# Tuning a minibinder against a YgiT-type zinc finger protein

A tyrosine on one of the target's strands offered a broad aromatic surface beside the N-terminal methionine. The rest of the site included nearby loops and a helix carrying both small hydrophobic side chains and glutamates.

The target was a YgiT-type zinc finger domain-containing protein from Bacillota: MNCALCKGKLKKGVVNHIIDLGDGIIIIKNVPANTCNQCGEYYVDTETAIKLENIVEELRKNKAEVLIINYNEMVA

The starting design was a helical minibinder of 79 residues: NRNRIRFYFKVIVHEVLNKLDDEEFISLSDEELERKIREALRDLSSGMGKRLREAAPEVEEIAREMLEEVRERWRADAQ

Predicted structure:
């Protein structure tokens, strides 16, 4: 499987997904992703992306300046 | 919102790439890849597809920018 941006090989792993909302930052740790070792881009599948979006929408209600959470705790 | 939409576009790109093996990927032109990505954007039946369509003006702008970046990098590599 290849990176669309640089054609490097992708590896399965986990990433820290960082969302800058402008008025706050959400950091979701341990997100399953495929990462390119060559350029550093990462990609998630559709199921994971939907779960991430739901997590972000829930956490936005807190209005915190910075939130750091673990993906596994939110989707278990 | 731009970062979130850019991320959704990367999800679509990942789905397209997951359907291809290395030989198929190497043989694609950048125009064929763009077409496959556009088809995938239209075929999303999940909540992701609905969210992308609801943000349509921003999605189209961001997708166009990222596809142009892909085209530039792939053309540079081919030359």
């Amino acid at each position: 499987m290849n990176c669309a941006l640089c054609k490097g090989k992708l590896k399965k792993g986990v990433v820290n997904h960082i969302i800058d909302l402008g008025d706050g930052i959400i950091i979701i740790k341990n997100v399953p992703a495929n990462t390119c070792n060559q350029c550093g881009e990462y990609y998630v599948d559709t199921e994971t992306a939907i779960k991430l979006e739901n997590i972000v929408e829930e956490l936005r209600k807190n209005k915190a300046e910075v939130l750091i959470i673990n993906y596994n705790e939110m989707v278990a | 919102n731009r970062n979130r939409i850019r991320f959704y576009f990367k999800v679509i790109v990942h789905e397209v790439l997951n359907k291809l093996d290395d030989e198929e990927f190497i043989s694609l032109s950048d125009e064929e890849l763009e077409r496959k990505i556009r088809e995938a954007l239209r075929d999303l039946s999940s909540g992701m597809g609905k969210r992308l369509r609801e943000a349509a003006p921003e999605v189209e702008e961001i997708a166009r920018e990222m596809l142009e970046e892909v085209r530039e990098r792939w053309r540079a590599d081919a030359q």

The structures and binding effects described here, however plausible, were computed and not measured. Each round made swaps in the template, meaning the best design up to that point.

## Round 1: His14Phe/Asp22Glu/Arg51Ser

His14Phe/Asp22Glu/Arg51Ser came out ahead in the prediction. On binder helix 1, His14 had rested against target Met1 and Tyr43. Phenylalanine kept both and reached Leu10, Asn34 and Asp45, suggesting that a larger, less polar ring suited this patch.

Binder position 22 switched its salt bridge from target Lys9 to Lys7. Ser51 hydrogen-bonded to target Glu53, whereas arginine had leaned on Glu53 and bonded to Asn54. The pose also shifted, and no single swap could be credited. All three entered the template.

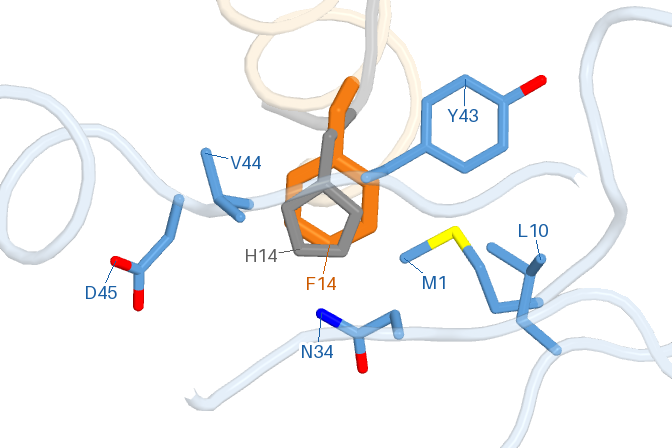
His14Phe, with the old side chain in gray, the new one in orange, and target residues including Met1, Leu10 and Tyr43 in blue. Dashes in these pictures mark polar contacts in a single prediction; the text follows the consensus of the predictions, so the two can differ.

## Round 2: Lys10Met/Phe14Val/Gly47Asp

Predicted binding was greatly reduced by Lys10Met/Phe14Val/Gly47Asp, and the model could not place the variant reliably. Binder Lys10 had formed a salt bridge with target Glu41 and a hydrogen bond to the Tyr42 backbone, neither of which a methionine side chain could supply. Valine shortened the reach of position 14, while Asp47 put a charge near target Ile50. Any of these might have contributed.

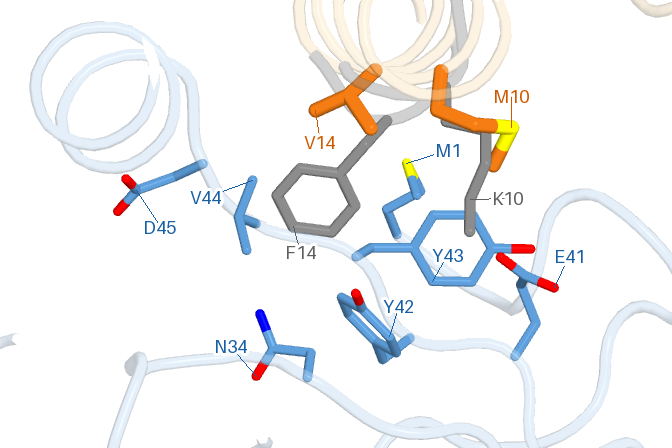
Phe14Val and Lys10Met, with target residues including Met1, Glu41, Tyr42 and Tyr43.

## Round 3: Phe7Tyr/Glu15Lys/Leu44Tyr/Asp77His

Phe7Tyr/Glu15Lys/Leu44Tyr/Asp77His was a much poorer predicted binder, with no dependable pose. In the template, Glu15 hydrogen-bonded to target Thr46, Leu44 lay against that threonine, and Asp77 paired with target Lys7. The swaps removed both acids, enlarged position 44 and added a hydroxyl to the ring at position 7. Their individual costs could not be separated.

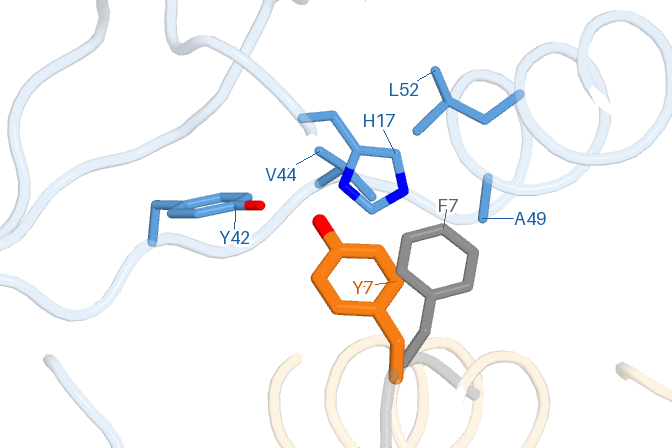
Phe7Tyr beside target His17, Tyr42, Val44, Ala49 and Leu52.

## Round 4: Phe7Lys

Phe7Lys greatly improved predicted binding and was carried forward. The helix 1 phenylalanine had nestled among target His17, Val44, Ala49 and Leu52, while lysine made no lasting target contact. Elsewhere, binder Arg4 gained packing against target Ile19 and Val56, and binder Val11 against Thr46. The ring, despite its attractive hydrophobic contacts, may have kept the rest of the helix from settling.

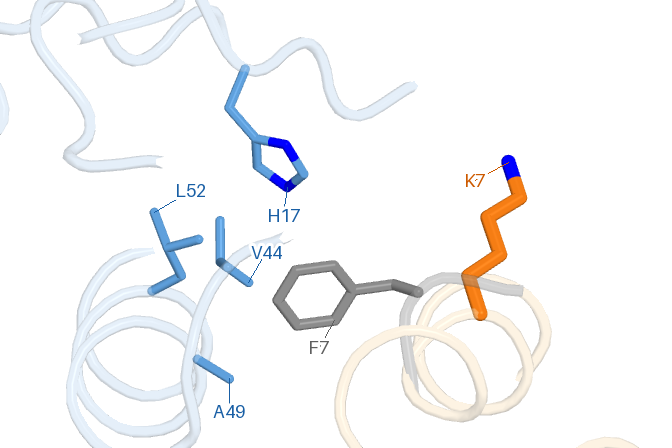
Phe7Lys beside target His17, Val44, Ala49 and Leu52.

## Round 5: Lys7Phe/Asn18Ala/Gly49Pro

Lys7Phe/Asn18Ala/Gly49Pro came out behind in the prediction. The restored ring recovered its old partners, and the extra packing by binder Arg4 and Val11 disappeared. Ala18 still touched target Met1, and Pro49 had no consistent partner. This reversal supported the idea that Phe7 competed with other contacts, although the accompanying swaps could also have mattered.

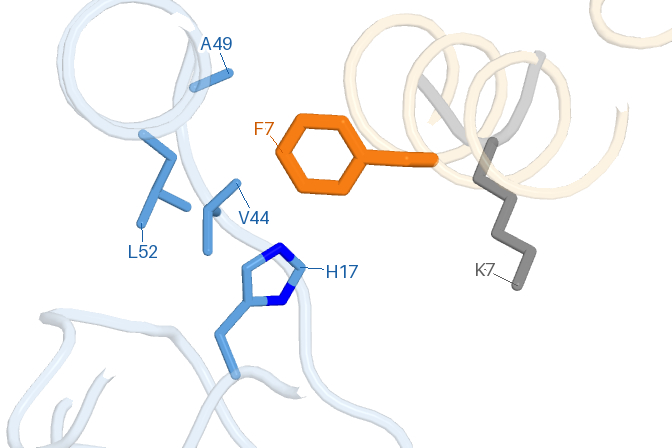
Lys7Phe with target His17, Val44, Ala49 and Leu52.

## Round 6: Met48Arg

By the model, Met48Arg made the design far less likely to bind. Methionine on binder helix 3 had covered target Ala49, Ile50 and Glu53. Arginine kept the latter two and added a hydrogen bond to Asn54, but lost Ala49. The new bond probably could not repay the cost of putting a charged group on a partly hydrophobic surface.

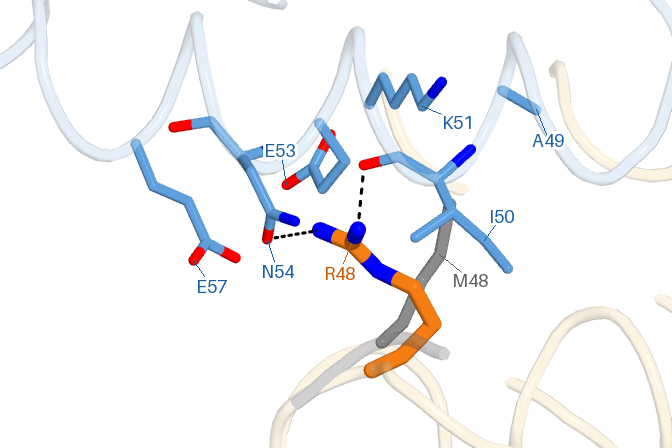
Met48Arg with target residues including Ala49, Ile50, Glu53 and Asn54.

## Round 7: Gly49Pro

Predicted binding was essentially unchanged by Gly49Pro alone. This binder loop position went from having no regular target partner to resting against Glu53 and Glu57. The loop apparently tolerated a rigid proline, but the added contacts brought no clear benefit, so the template kept glycine.

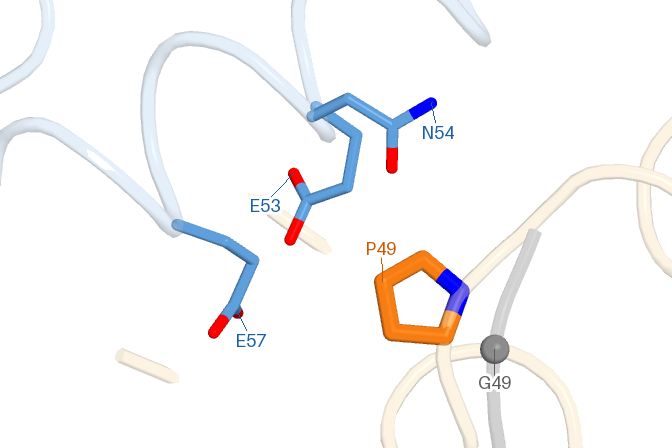
Gly49Pro near target Glu53, Asn54 and Glu57.

## Round 8: Ile62Leu

Ile62Leu finished about level with the template in the prediction and was not kept. Neither side chain on binder helix 4 engaged the target consistently, so exchanging these similar hydrophobic residues presumably altered little at the interface.

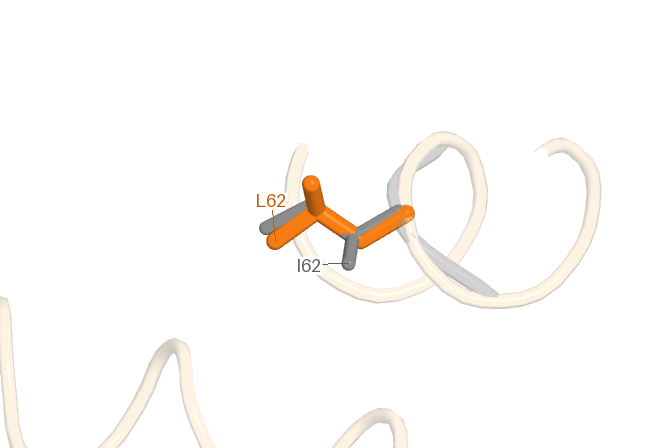
Ile62Leu, with no target residue close enough to be drawn.

## Round 9: Gly47Met

Gly47Met fell far behind in the prediction. Glycine on binder helix 3 had only grazed target Ile50 and Asn54, whereas methionine packed against Ile50. The contacts alone did not explain the loss. Possibly the absence of a side chain had let the binder and target helices approach comfortably.

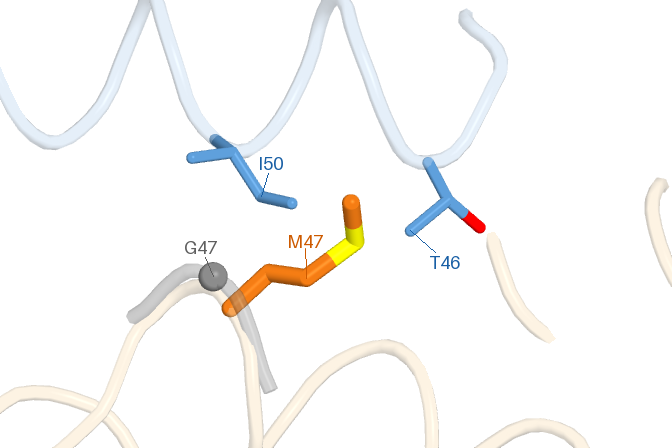
Gly47Met beside target Thr46 and Ile50.

## Round 10: Phe14Tyr

Phe14Tyr left predicted binding about the same. Tyrosine retained the packing against target Met1, Leu10, Asn34, Tyr43 and Asp45 and added a hydrogen bond to Asn34. That bond may merely have offset the cost of taking the hydroxyl out of water. Phe14 stayed in the template.

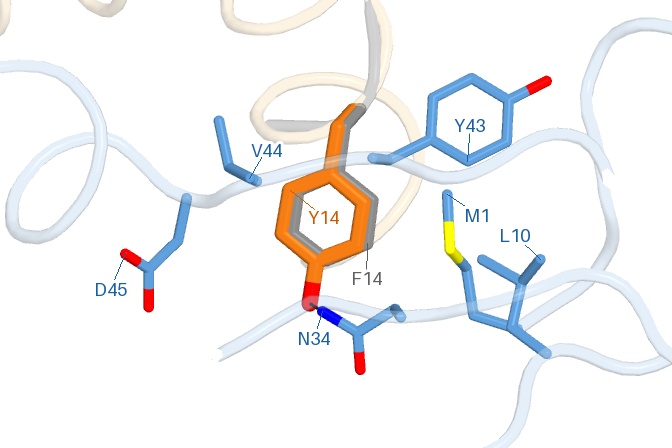
Phe14Tyr among target residues including Met1, Asn34 and Tyr43.

## Round 11: Glu15Ser/Leu44Arg/Arg73Lys

Glu15Ser/Leu44Arg/Arg73Lys gave a far poorer predicted binder whose placement was uncertain. Two swaps affected partners of target Thr46: serine was probably too short to reproduce the hydrogen bonds of Glu15, and arginine replaced the nonpolar Leu44 with a charge. Binder Arg73 had bonded to the backbone of target Ala4, which lysine might not have reached. None was isolated as the cause.

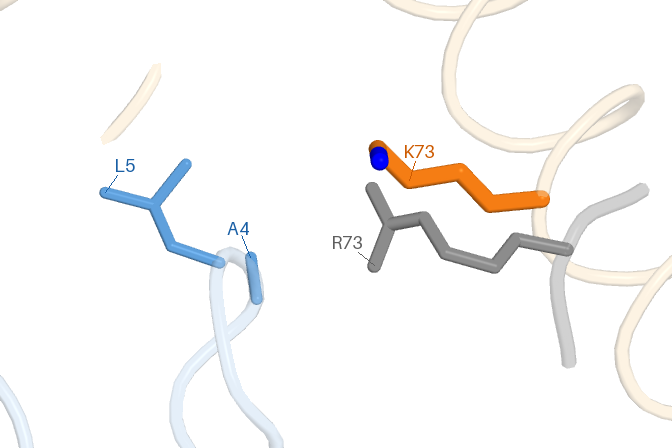
Arg73Lys near target Ala4 and Leu5, with the variant laid onto the earlier design's pose.

## Round 12: Gly47Ile

With Gly47Ile, predicted binding dropped sharply, and no credible complex emerged. A bulky, branched side chain had replaced the glycine that skimmed target Ile50 and Asn54. Together with the methionine result, this suggested that binder position 47 had little room, even for hydrophobic residues facing a hydrophobic neighbor.

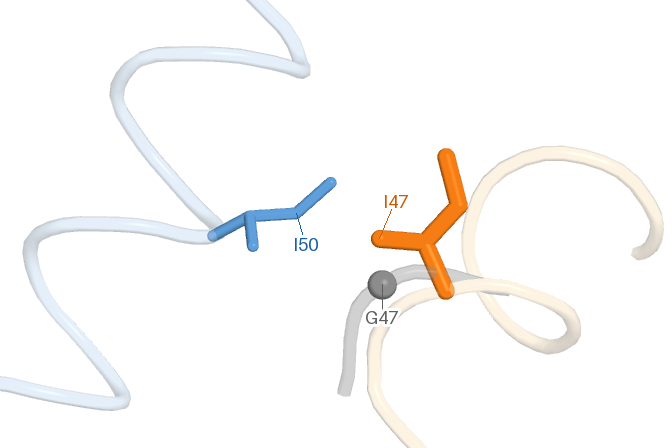
Gly47Ile next to target Ile50.

## Round 13: Ile5His/Val11His/Glu15Lys

The model rated Ile5His/Val11His/Glu15Lys much less likely to bind and settled on no trustworthy arrangement. Binder Ile5 had merely brushed target Glu53, but Val11 had fitted against Thr46 and Ala49, where a larger, polar histidine may have been awkward. Lys15 also removed the carboxylate that had accepted hydrogen bonds from target Thr46. The blame could not be apportioned.

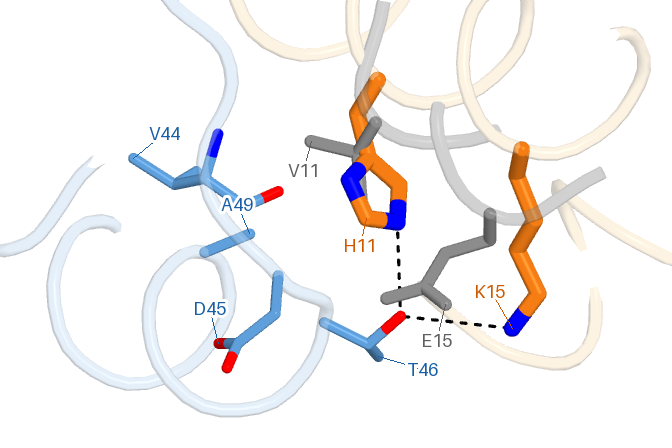
Val11His and Glu15Lys with target Val44, Asp45, Thr46 and Ala49.

## Round 14: Phe14Ala

Phe14Ala came out far behind in the prediction, without a reliable pose. A methyl group could hardly span the target surface that the ring had covered around Met1, Leu10 and Tyr43. Because this swap stood alone and tyrosine had been tolerated, the aromatic ring at binder position 14 appeared to be an anchor.

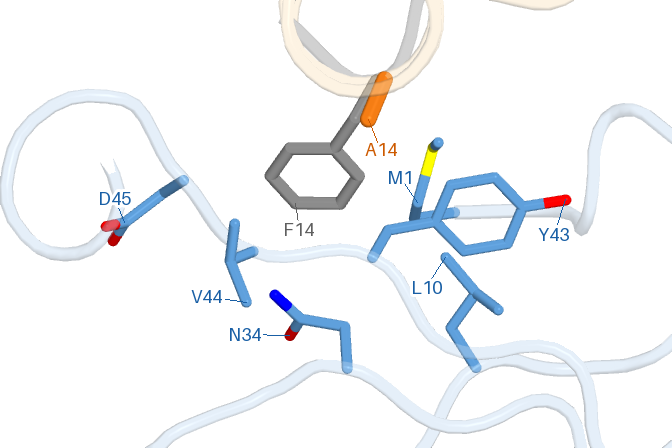
Phe14Ala laid onto the earlier design's pose, with target residues including Met1, Leu10 and Tyr43.

## Round 15: Arg4Glu/Gly47Phe/Ser51Arg/Arg64Leu

Arg4Glu/Gly47Phe/Ser51Arg/Arg64Leu severely reduced predicted binding and left the pose unresolved. Binder Arg4 had formed salt bridges with target Glu53 and Glu57, so glutamate probably met repulsion there, despite the nearby target Arg60. Phe47 also added bulk where large residues had already fared badly. Ser51 had touched Glu53 only lightly, and Arg64 had no stable target contact, making those swaps less obvious suspects.

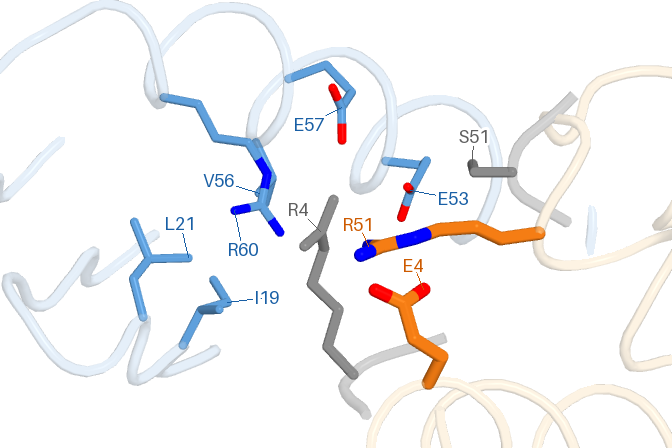
Arg4Glu and Ser51Arg with target residues including Ile19, Glu53, Glu57 and Arg60.

## Round 16: Asn3Gln/Tyr8Leu/Leu20Gly/Asp77Glu

Asn3Gln/Tyr8Leu/Leu20Gly/Asp77Glu was a better predicted binder and became the template. On helix 1, Leu8 gave up the tyrosine's packing against target Ala49 and Glu53 and its hydrogen bond to Glu53. Binder Ser51 meanwhile gained packing on that glutamate. Glu77 preserved the salt bridge to target Lys7, and positions 3 and 20 remained without steady target partners. Removing the ring may have eased the fit, but no swap was tested separately.

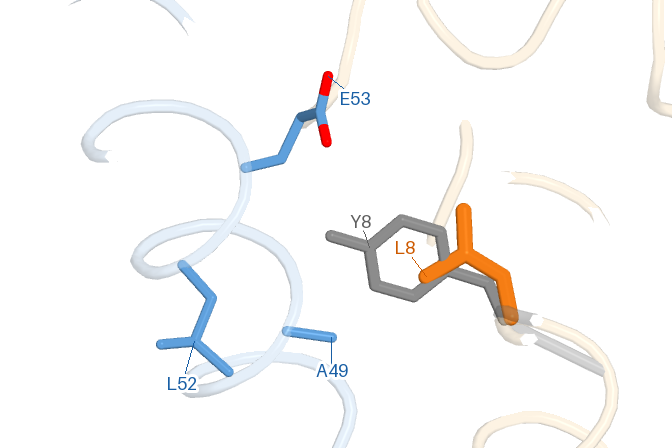
Tyr8Leu near target Ala49, Leu52 and Glu53.

## What this target wants from a binder

The round 16 design was the best overall, with predicted binding far better than at the start. It carried Asn3Gln/Phe7Lys/Tyr8Leu/His14Phe/Leu20Gly/Asp22Glu/Arg51Ser/Asp77Glu.

Final sequence: NRQRIRKLFKVIVFEVLNKGDEEEFISLSDEELERKIREALRDLSSGMGKSLREAAPEVEEIAREMLEEVRERWRAEAQ

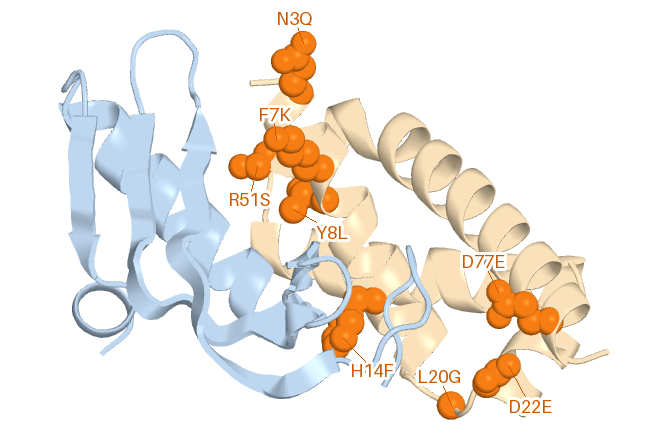
The whole final complex, with the target in pale blue, the binder in pale orange and side chains that differ from the start as orange spheres.

The predictions favored an aromatic ring, phenylalanine or tyrosine, at binder position 14 against target Met1 and Tyr43. Facing target Ile50, they preferred methionine to arginine at binder position 48 and glycine to bulky residues at 47. At binder position 7, lysine was strongly preferred to phenylalanine. Single swaps supported each of these preferences.

Evidence for the other interface positions came from contacts and combined swaps, so it was less direct. The favored design used basic Arg4 against target Glu53 and Glu57, and basic Lys10 against target Glu41. It surrounded target Thr46 with a hydrogen-bond acceptor, Glu15, and the aliphatic Val11 and Leu44. Its acids at positions 22 and 77 met target Lys7.

The predictions argued against removing the ring at 14, enlarging 47 or putting arginine at 48, and more tentatively against disturbing those polar partnerships. Extra contacts alone were a poor guide, since the favored design had shed two aromatic side chains that touched the target, at positions 7 and 8.